# Sequence changes in a minibinder against a MepB family protein

The target is a MepB family protein.

Target sequence: MQQSMEMWAAAGLAWDDVAPEPEGADYRAHSLLLGGRPAVFRRAKTTPTKLGQFVTLWQRSADGPIRPFDTHDGVALFVIQAGQGAGLGQFVFPEAALARHGVVSIDGKGGKRAMRVYTPDVETTSAQARRSQTWQCDYFLPMDAPAARVLELYSA

Starting binder sequence: NPDVIESVQIKIHLPGGLKLVIVLFLSEEDGKFFLLIVIVKVNLKLKTVDKPIKISIPIKKEDKDKVKKFIKNLREEVKKQ

Folding the sequences together gives this model.
Amino acid sequence: MQQSMEMWAAAGLAWDDVAPEPEGADYRAHSLLLGGRPAVFRRAKTTPTKLGQFVTLWQRSADGPIRPFDTHDGVALFVIQAGQGAGLGQFVFPEAALARHGVVSIDGKGGKRAMRVYTPDVETTSAQARRSQTWQCDYFLPMDAPAARVLELYSA
Amino acid sequence: NPDVIESVQIKIHLPGGLKLVIVLFLSEEDGKFFLLIVIVKVNLKLKTVDKPIKISIPIKKEDKDKVKKFIKNLREEVKKQ
């Protein structure tokens, strides 16, 4: 999360109420406020046999099972740090984008408990992975992104 | 990839629509600890941000918990403002 916080600081973006989420620690799960808006943070992982990176993105329901994030949870931004080396950056997904693409559930319907993310440097080979990379990269910030671009995505 | 153990953000409003943002990070990488200080000047009128000043100070392992507690206490004091 330090590299994301450095990007936020460099753009003058304030954060508050940073709290680790222990059940998501393997993905550096945190909740926070970014510019006064509720947000979550995750760090995606490389997996042995698949292109791109994997990240869990779920809530614990009151009755015990995990569930997708939902449009009623009030999370405005989903920040997914991804990539390595020169390809390192972060996806800044607004809730509406994840709802549109079936990651965040709408009124308890649909959604997923994990997603695979593809940074721009990944050479996707299947049509499905290429389509995913295409829409995801509209929300990608490399670590050297200009402050104006950073603020644009975090304000969406 | 460094991990943030503790952090605090201090915002100082200056005349002329300027804002100074100071961030302290206690971080860990490969079992080594660092205090990272980031200082950013923001022009709120022009919506521009100057190049950040970054200072990295090594922290001995025996001092880690004291620095963590200091940053945490400072964050709580900033919240009272």
């Amino acid at each position: 999360m330090q590299q994301s916080m450095e990007m936020w600081a460099a753009a003058g973006l304030a954060w508050d109420d940073v709290a680790p989420e222990p059940e998501g620690a393997d993905y550096r799960a945190h909740s926070l406020l970014l510019g006064g808006r509720p947000a979550v943070f995750r760090r995606a992982k490389t997996t042995p046999t698949k292109l791109g990176q994997f990240v869990t993105l779920w809530q614990r329901s009151a009755d015990g099972p995990i569930r997708p994030f939902d449009t009623h949870d009030g999370v405005a931004l989903f920040v997914i740090q991804a990539g390595q080396g020169a390809g390192l950056g972060q996806f800044v997904f607004p809730e509406a984008a994840l709802a549109r693409h079936g990651v965040v559930s709408i009124d308890g319907k649909g959604g997923k408990r994990a997603m695979r993310v593809y940074t721009p440097d990944v050479e996707t080979t299947s049509a499905q992975a290429r389509r995913s990379q295409t829409w995801q990269c509209d929300y990608f910030l490399p670590m050297d992104a200009p402050a104006a671009r950073v603020l644009e995505l975090y304000s969406a | 990839n460094p991990d943030v153990i503790e952090s605090v953000q201090i915002k100082i409003h200056l005349p002329g629509g300027l804002k100074l943002v100071i961030v302290l990070f206690l971080s860990e990488e490969d079992g080594k600890f660092f205090l990272l200080i980031v200082i950013v000047k923001v022009n709120l009128k022009l919506k521009t941000v100057d190049k950040p000043i970054k200072i990295s100070i090594p922290i001995k392992k025996e001092d880690k918990d004291k620095v963590k507690k200091f940053i945490k206490n400072l964050r709580e004091e900033v919240k009272k403002q």

All structures and mutation effects described here are computed predictions, not measurements.

## Design 1

Does Val49Ile improve the binder's affinity for the target?

Prediction: No, computed affinity is steady. With either side chain at this position in its fourth strand, the binder cannot be placed reliably on the target, so there are no contacts to compare. The starting sequence remains the best design so far.

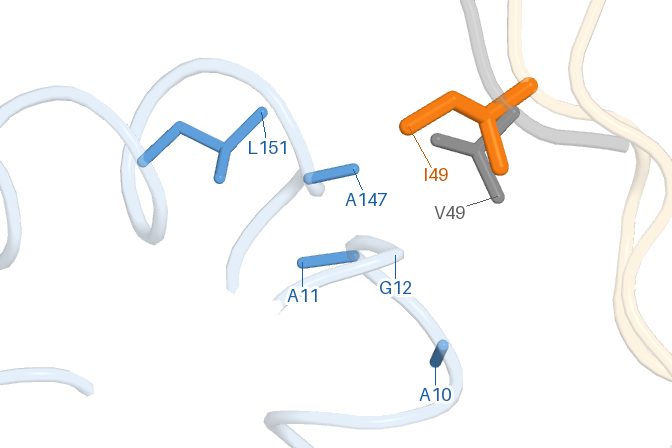
Val49Ile, with the old side chain in gray, the new one in orange, and target Ala10, Ala11, Gly12, Ala147 and Leu151 in blue. Only one of the repeated predictions is pictured each time, with dashes for its possible hydrogen bonds; only those that persist from model to model count as bonds in the text.

## Design 2

Is complex formation favored or disfavored by Gln9Val + Lys54His?

Prediction: Disfavored, in the model. The first strand loses an amide and the fifth a dependable positive charge. The binding arrangement is uncertain before and after, and neither mutation can be singled out.

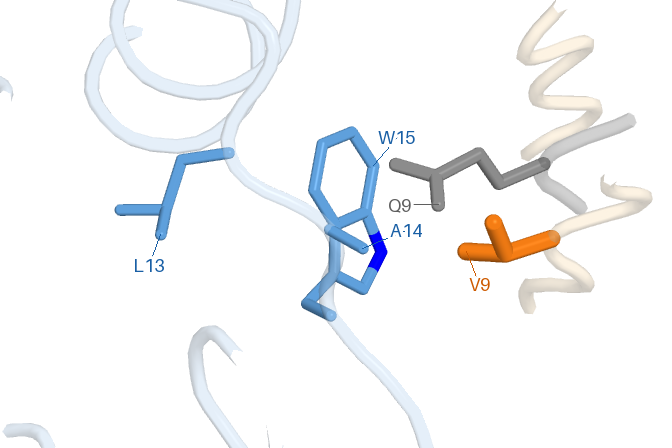
Gln9Val with target Leu13, Ala14 and Trp15.

## Design 3

What happens to binding when the binder carries Lys19Gln?

Prediction: Binding is expected to stay level. A neutral amide replaces a positive charge in the second strand, and the binder's placement remains unresolved.

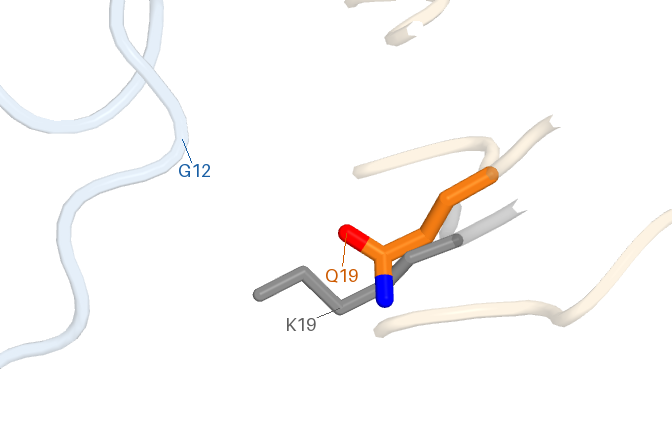
Lys19Gln with target Gly12.

## Design 4

Does Pro52Ala make this a worse binder than the best design so far?

Prediction: No, it is predicted to bind about the same. Removing proline may loosen this binder loop, but no definite docking arrangement emerges.

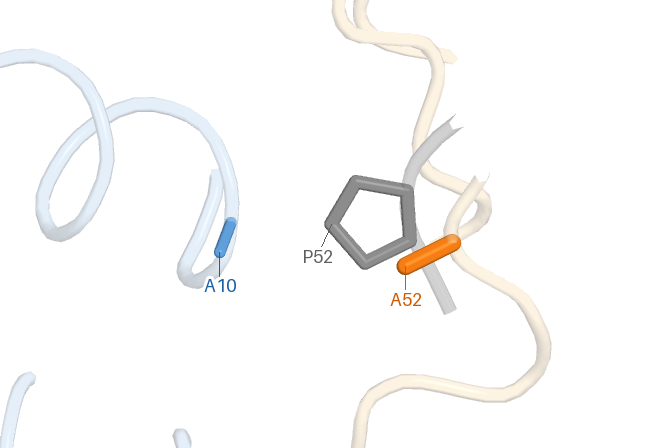
Pro52Ala with target Ala10.

## Design 5

What does Gln9Met + Ser27Gln do to the interaction with the target?

Prediction: It loosens the modelled interaction. The first strand trades an amide for a hydrophobic side chain, and the second gains a longer polar one. Neither complex is reliable enough for contacts to explain the drop.

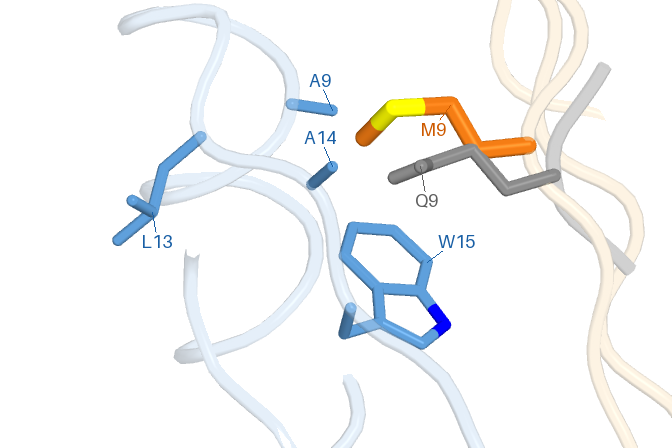
Gln9Met with target Ala9, Leu13, Ala14 and Trp15.

## Design 6

Could Val49Ser give the binder a tighter hold on the target?

Prediction: Yes, a far tighter hold is expected. The previously unplaced binder now docks in a defined way, with Ser49 in its fourth strand hydrogen bonding to the backbone of target Ala10. A small hydroxyl probably suits this helix end because it can satisfy an exposed backbone group, which valine and isoleucine side chains cannot. Val49Ser is carried forward.

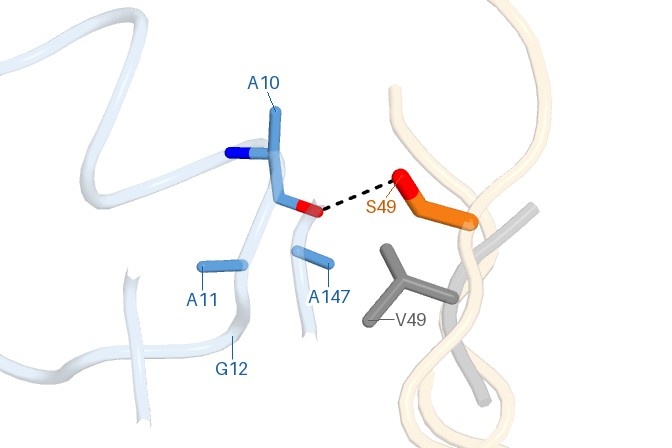
Val49Ser with target Ala10, Ala11, Gly12 and Ala147.

## Design 7

Can you tell whether Asn1Asp improves affinity for the target?

Prediction: Yes, predicted affinity improves greatly. At the binder's N-terminus, Asn1 rests against target Arg43. Asp1 hydrogen bonds to the backbone of target Met1, Gln2 and Gln3, nestles against Met1 and Gln3, and adds a hydrogen bond to target Gln81 and a backbone hydrogen bond to Arg43. The carboxylate probably caps the target's first helix, where free backbone NH groups and the helix dipole favor a negative charge. Asn1Asp joins Val49Ser in the best design so far.

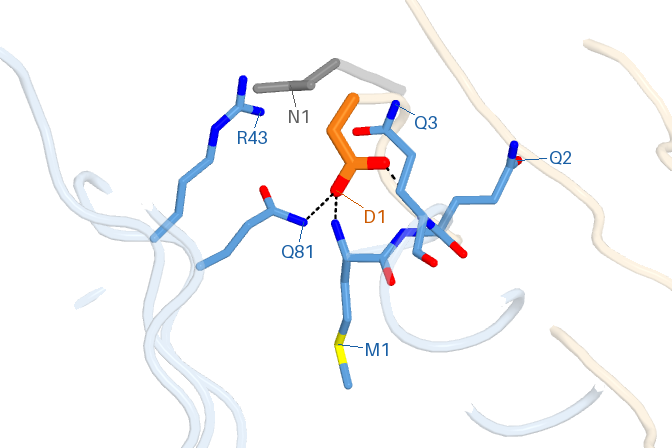
Asn1Asp with target Met1, Gln2, Gln3, Arg43 and Gln81.

## Design 8

Does Asp1Asn + Ser27Tyr favor or disfavor complex formation?

Prediction: Formation is strongly disfavored in the model. The pair removes the apparent helix cap and the second-strand serine that hydrogen bonds to target Gln2, and the binder loses its defined placement. Design 6 docks with Asn1 and differs only at position 27, so the bulky tyrosine probably does harm of its own.

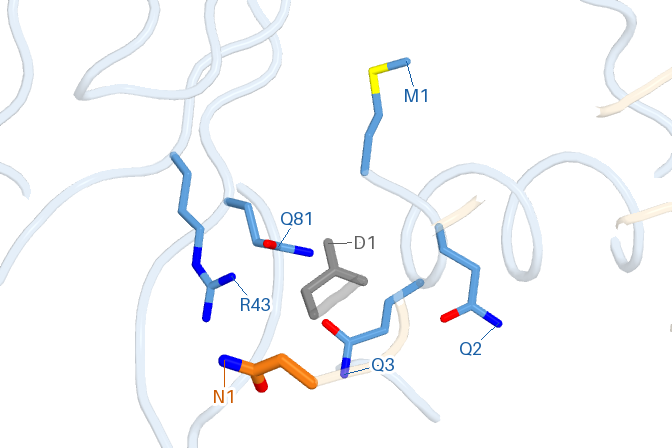
Asp1Asn with target Met1, Gln2, Gln3, Arg43 and Gln81.

## Design 9

How does binding respond when the binder carries Ser49Leu?

Prediction: Binding is expected to deteriorate sharply. Leucine lies against target Ala10 and Ala147 but gives up the hydrogen bond to the Ala10 backbone. Nearby, binder Lys47 loses its backbone pairing with target Ala148 and its packing against Ala148 and Leu151. New hydrogen bonds, from binder Pro2 to target Met1 and Gln2 and from binder Ser7 to target Trp15, do not compensate. As with valine and isoleucine, a hydrophobic side chain seems ill suited here.

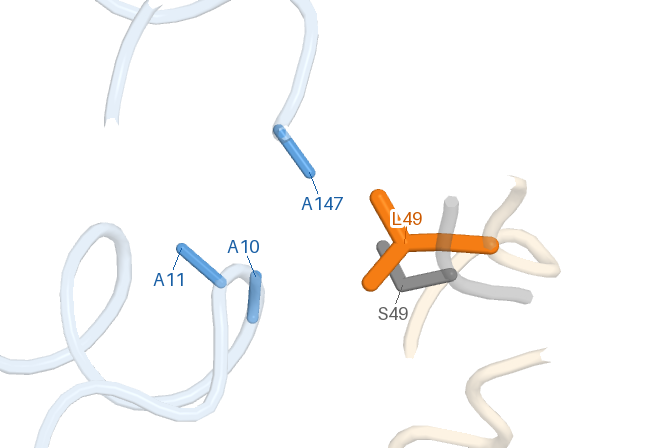
Ser49Leu with target Ala10, Ala11 and Ala147.

## Design 10

Is the binder worse after Lys11Arg + Lys19Leu than the best design so far?

Prediction: No, it is predicted to bind better. In the first strand, Lys11 only grazes target Ala14, whereas Arg11 lies against it and hydrogen bonds to the backbone of target Gly12. Binder position 19 just brushes Gly12 with either side chain. Elsewhere, binder Val40 gains packing against target Ala9, while the hydrogen bonds from binder Asp1 to target Arg43 and binder Gln9 to target Leu13 disappear. The contacts suggest that arginine's guanidinium group helps, but neither mutation is tested alone. Both are carried forward.

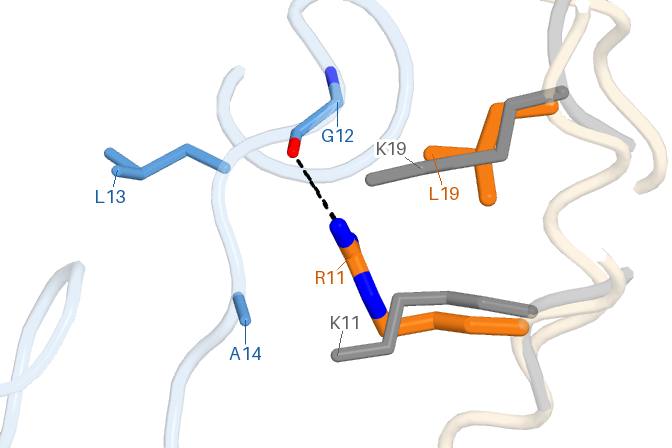
Lys11Arg + Lys19Leu with target Gly12, Leu13 and Ala14.

## Design 11

What effect does Thr48Met have on the interaction?

Prediction: It loosens the computed interaction greatly. Both side chains at this fourth-strand position only skim target Ala147, so local contacts do not explain the result. Farther away, binder Asp1 loses its packing against target Gln3 and its hydrogen bond to target Gln81, and binder Pro2 stops packing against target Gln2. Losing a strand-favoring threonine may shift how the whole binder sits.

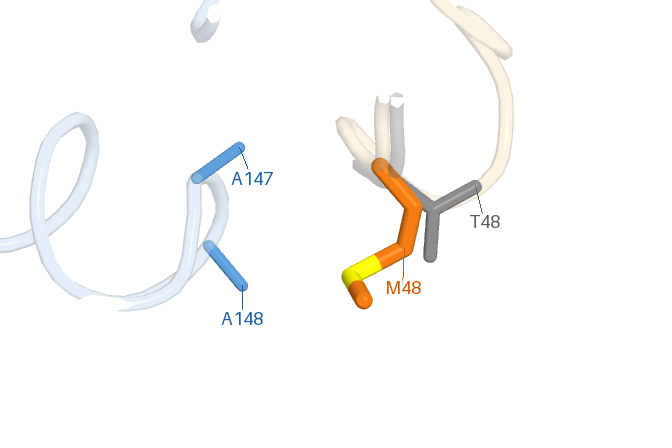
Thr48Met with target Ala147 and Ala148.

## Design 12

Might Asp3Ala + Arg11Lys tighten the binder's hold?

Prediction: No, the modelled hold is looser. In the first strand, Ala3 cannot keep aspartate's salt bridge with target Arg28, and Lys11 makes only glancing contact with target Gly12 and Ala14, without arginine's hydrogen bond. Binder Gln9 regains its bond to the backbone of target Leu13, while binder Val40 loses its packing against target Ala9. Either mutation, or both, could account for the decline.

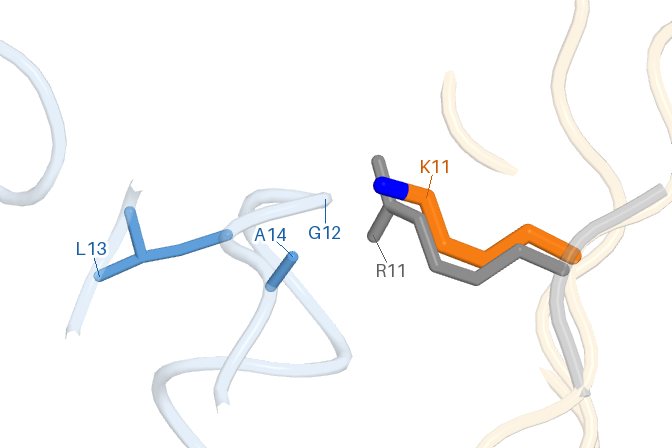
Arg11Lys with target Gly12, Leu13 and Ala14.

## Design 13

Would Gln9Arg improve this binder's affinity?

Prediction: No, predicted affinity drops. Like glutamine, arginine lies against target Trp15 and hydrogen bonds to its backbone. It also adds packing against target Ala14 and a salt bridge with target Asp16, so the contacts do not explain the loss. Confining a long, charged side chain beside binder Arg11 may cost more than these additions return.

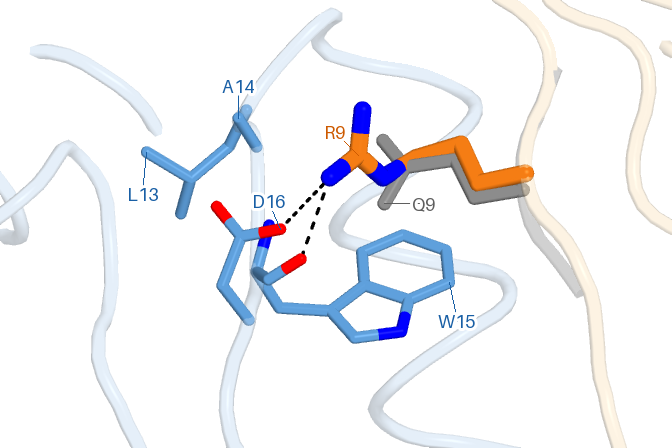
Gln9Arg with target Leu13, Ala14, Trp15 and Asp16.

## Design 14

Is formation of the complex favored or disfavored by Ser7Phe + Ser49Leu?

Prediction: Heavily disfavored, as modelled. In the first strand, Ser7 hardly reaches target Met5 and Trp15, while Phe7 presses against target Met5 and Val18. Leu49 exchanges the hydrogen bond to target Ala10 for packing against Ala11, and binder Pro52 now meets Ala10. Binder Asp1 gains a salt bridge with target Arg43 but loses its packing against target Met1 and its hydrogen bonds to target Gln2 and Gln81. Ser49Leu is very damaging alone in design 9 and may suffice here, leaving the effect of Phe7 unknown.

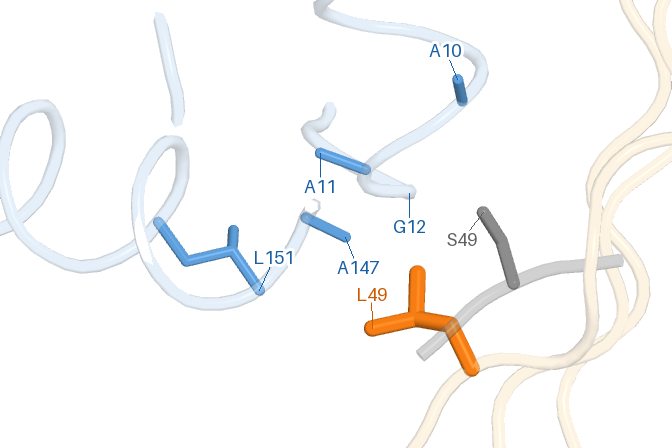
Ser49Leu with target Ala10, Ala11, Gly12, Ala147 and Leu151.

## Design 15

What happens to binding with Val42Phe?

Prediction: Computed binding stays about level. Val42, in the third strand, sits against target Gly12, and the larger ring also reaches target Ala11 and Leu151. The site seems to have room for the bulk without rewarding it, so Val42 stays.

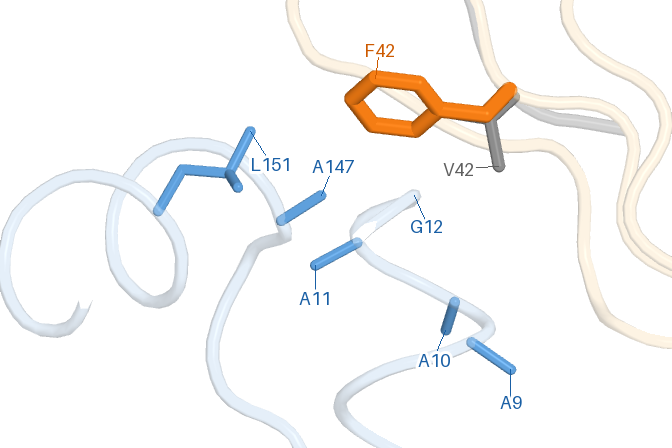
Val42Phe with target residues including Ala11, Gly12 and Leu151.

## Design 16

Does Val23Glu + Phe34Arg leave the binder worse than the best design so far?

Prediction: Yes, it is expected to bind far worse. Beforehand, Val23 in the second strand rests against target Trp15, and Phe34 in the third only brushes target Gln2. Afterward, the binder has no reliable placement. Burying a carboxylate against tryptophan is a plausible cause, but Arg34 could also disturb the fold or interface.

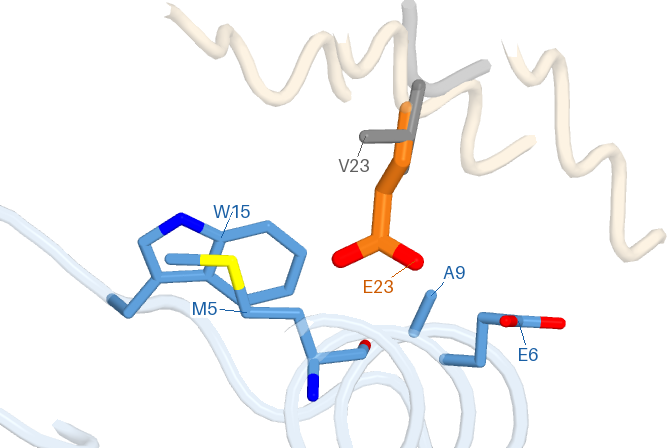
Val23Glu, overlaid on the earlier design's pose, with target Met5, Glu6, Ala9 and Trp15.

## Design 17

Can you say what Lys54Ile does to the interaction?

Prediction: It loosens the predicted interaction. Lys54, in the fifth strand, forms a salt bridge with target Glu6, which the shorter, uncharged isoleucine scarcely reaches. Leaving this helix glutamate without its partner probably accounts for the loss.

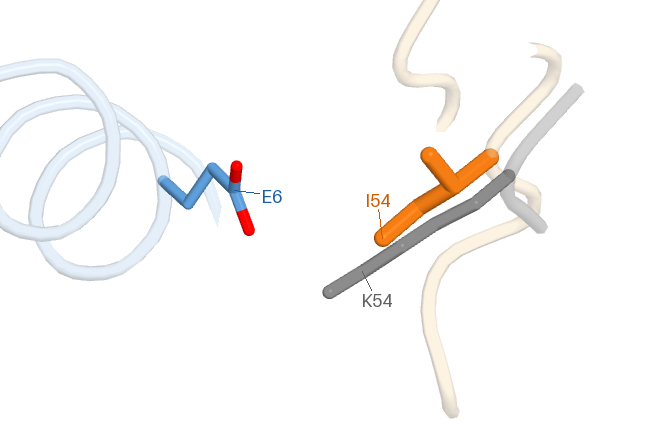
Lys54Ile with target Glu6.

## Design 18

Could Lys79Arg give the binder a firmer hold?

Prediction: No, the modelled hold stays similar. From the binder's helix, Lys79 forms a salt bridge with target Asp16, and arginine engages both Asp16 and Asp17. The positive charge they share may be all this acidic loop needs. Lys79 is retained.

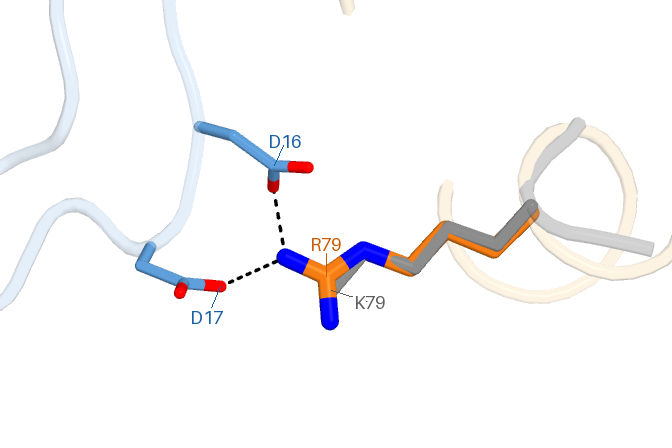
Lys79Arg with target Asp16 and Asp17.

## Design 19

Does affinity for the target improve with Arg11Val?

Prediction: No, computed affinity drops steeply. Valine's side chain cannot reproduce arginine's hydrogen bond to the backbone of target Gly12 and may be too short to cover target Ala14. The binder's placement becomes uncertain. Because Lys11 supports docking without that bond, length or positive charge probably matters too.

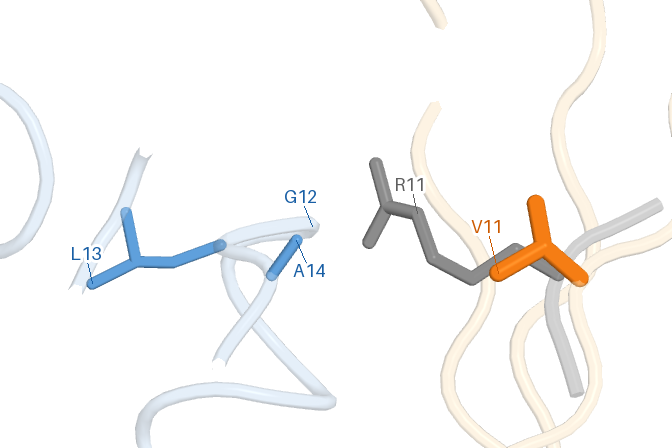
Arg11Val, overlaid on the earlier design's pose, with target Gly12, Leu13 and Ala14.

## The overall best design

Design 10, carrying Asn1Asp + Lys11Arg + Lys19Leu + Val49Ser, is the overall best and is predicted to bind far better than the starting sequence.

Final binder sequence: DPDVIESVQIRIHLPGGLLLVIVLFLSEEDGKFFLLIVIVKVNLKLKTSDKPIKISIPIKKEDKDKVKKFIKNLREEVKKQ

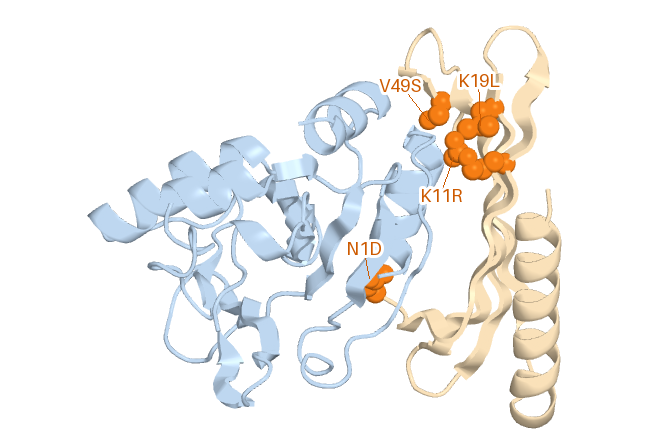
The whole final complex, with the target in pale blue, the binder in pale orange and the side chains that differ from the start as orange spheres.

## What this target wants from a binder

The predictions favor polar side chains that meet exposed backbone around the target's first helix. Binder Asp1 engages its start at Met1 to Gln3, and the small hydroxyl of binder Ser49 engages its far end at Ala10. These have the clearest support, since each brings a large predicted gain alone. Along the following target loop, the predictions favor binder Arg11 against Gly12 and Ala14, and binder Gln9 against Trp15.

Complementary charges also appear useful: binder Lys54 opposite target Glu6, lysine or arginine at binder position 79 opposite target Asp16, and binder Asp3 opposite target Arg28, although only position 54 has its charge removed in isolation. Hydrophobic binder residues Val4, Val21, Val23, Phe25, Leu36, Val40 and Val42 cover the target's helix and loop, though most are untested.

The predictions argue against hydrophobic side chains at binder position 49, valine at 11, methionine at 48, arginine at 9 and isoleucine at 54. Tyrosine at 27 and the charged pair Glu23 and Arg34 also look unfavorable. Extra contacts alone, as with binder Arg9, Phe42 or Arg79, do not assure better predicted binding.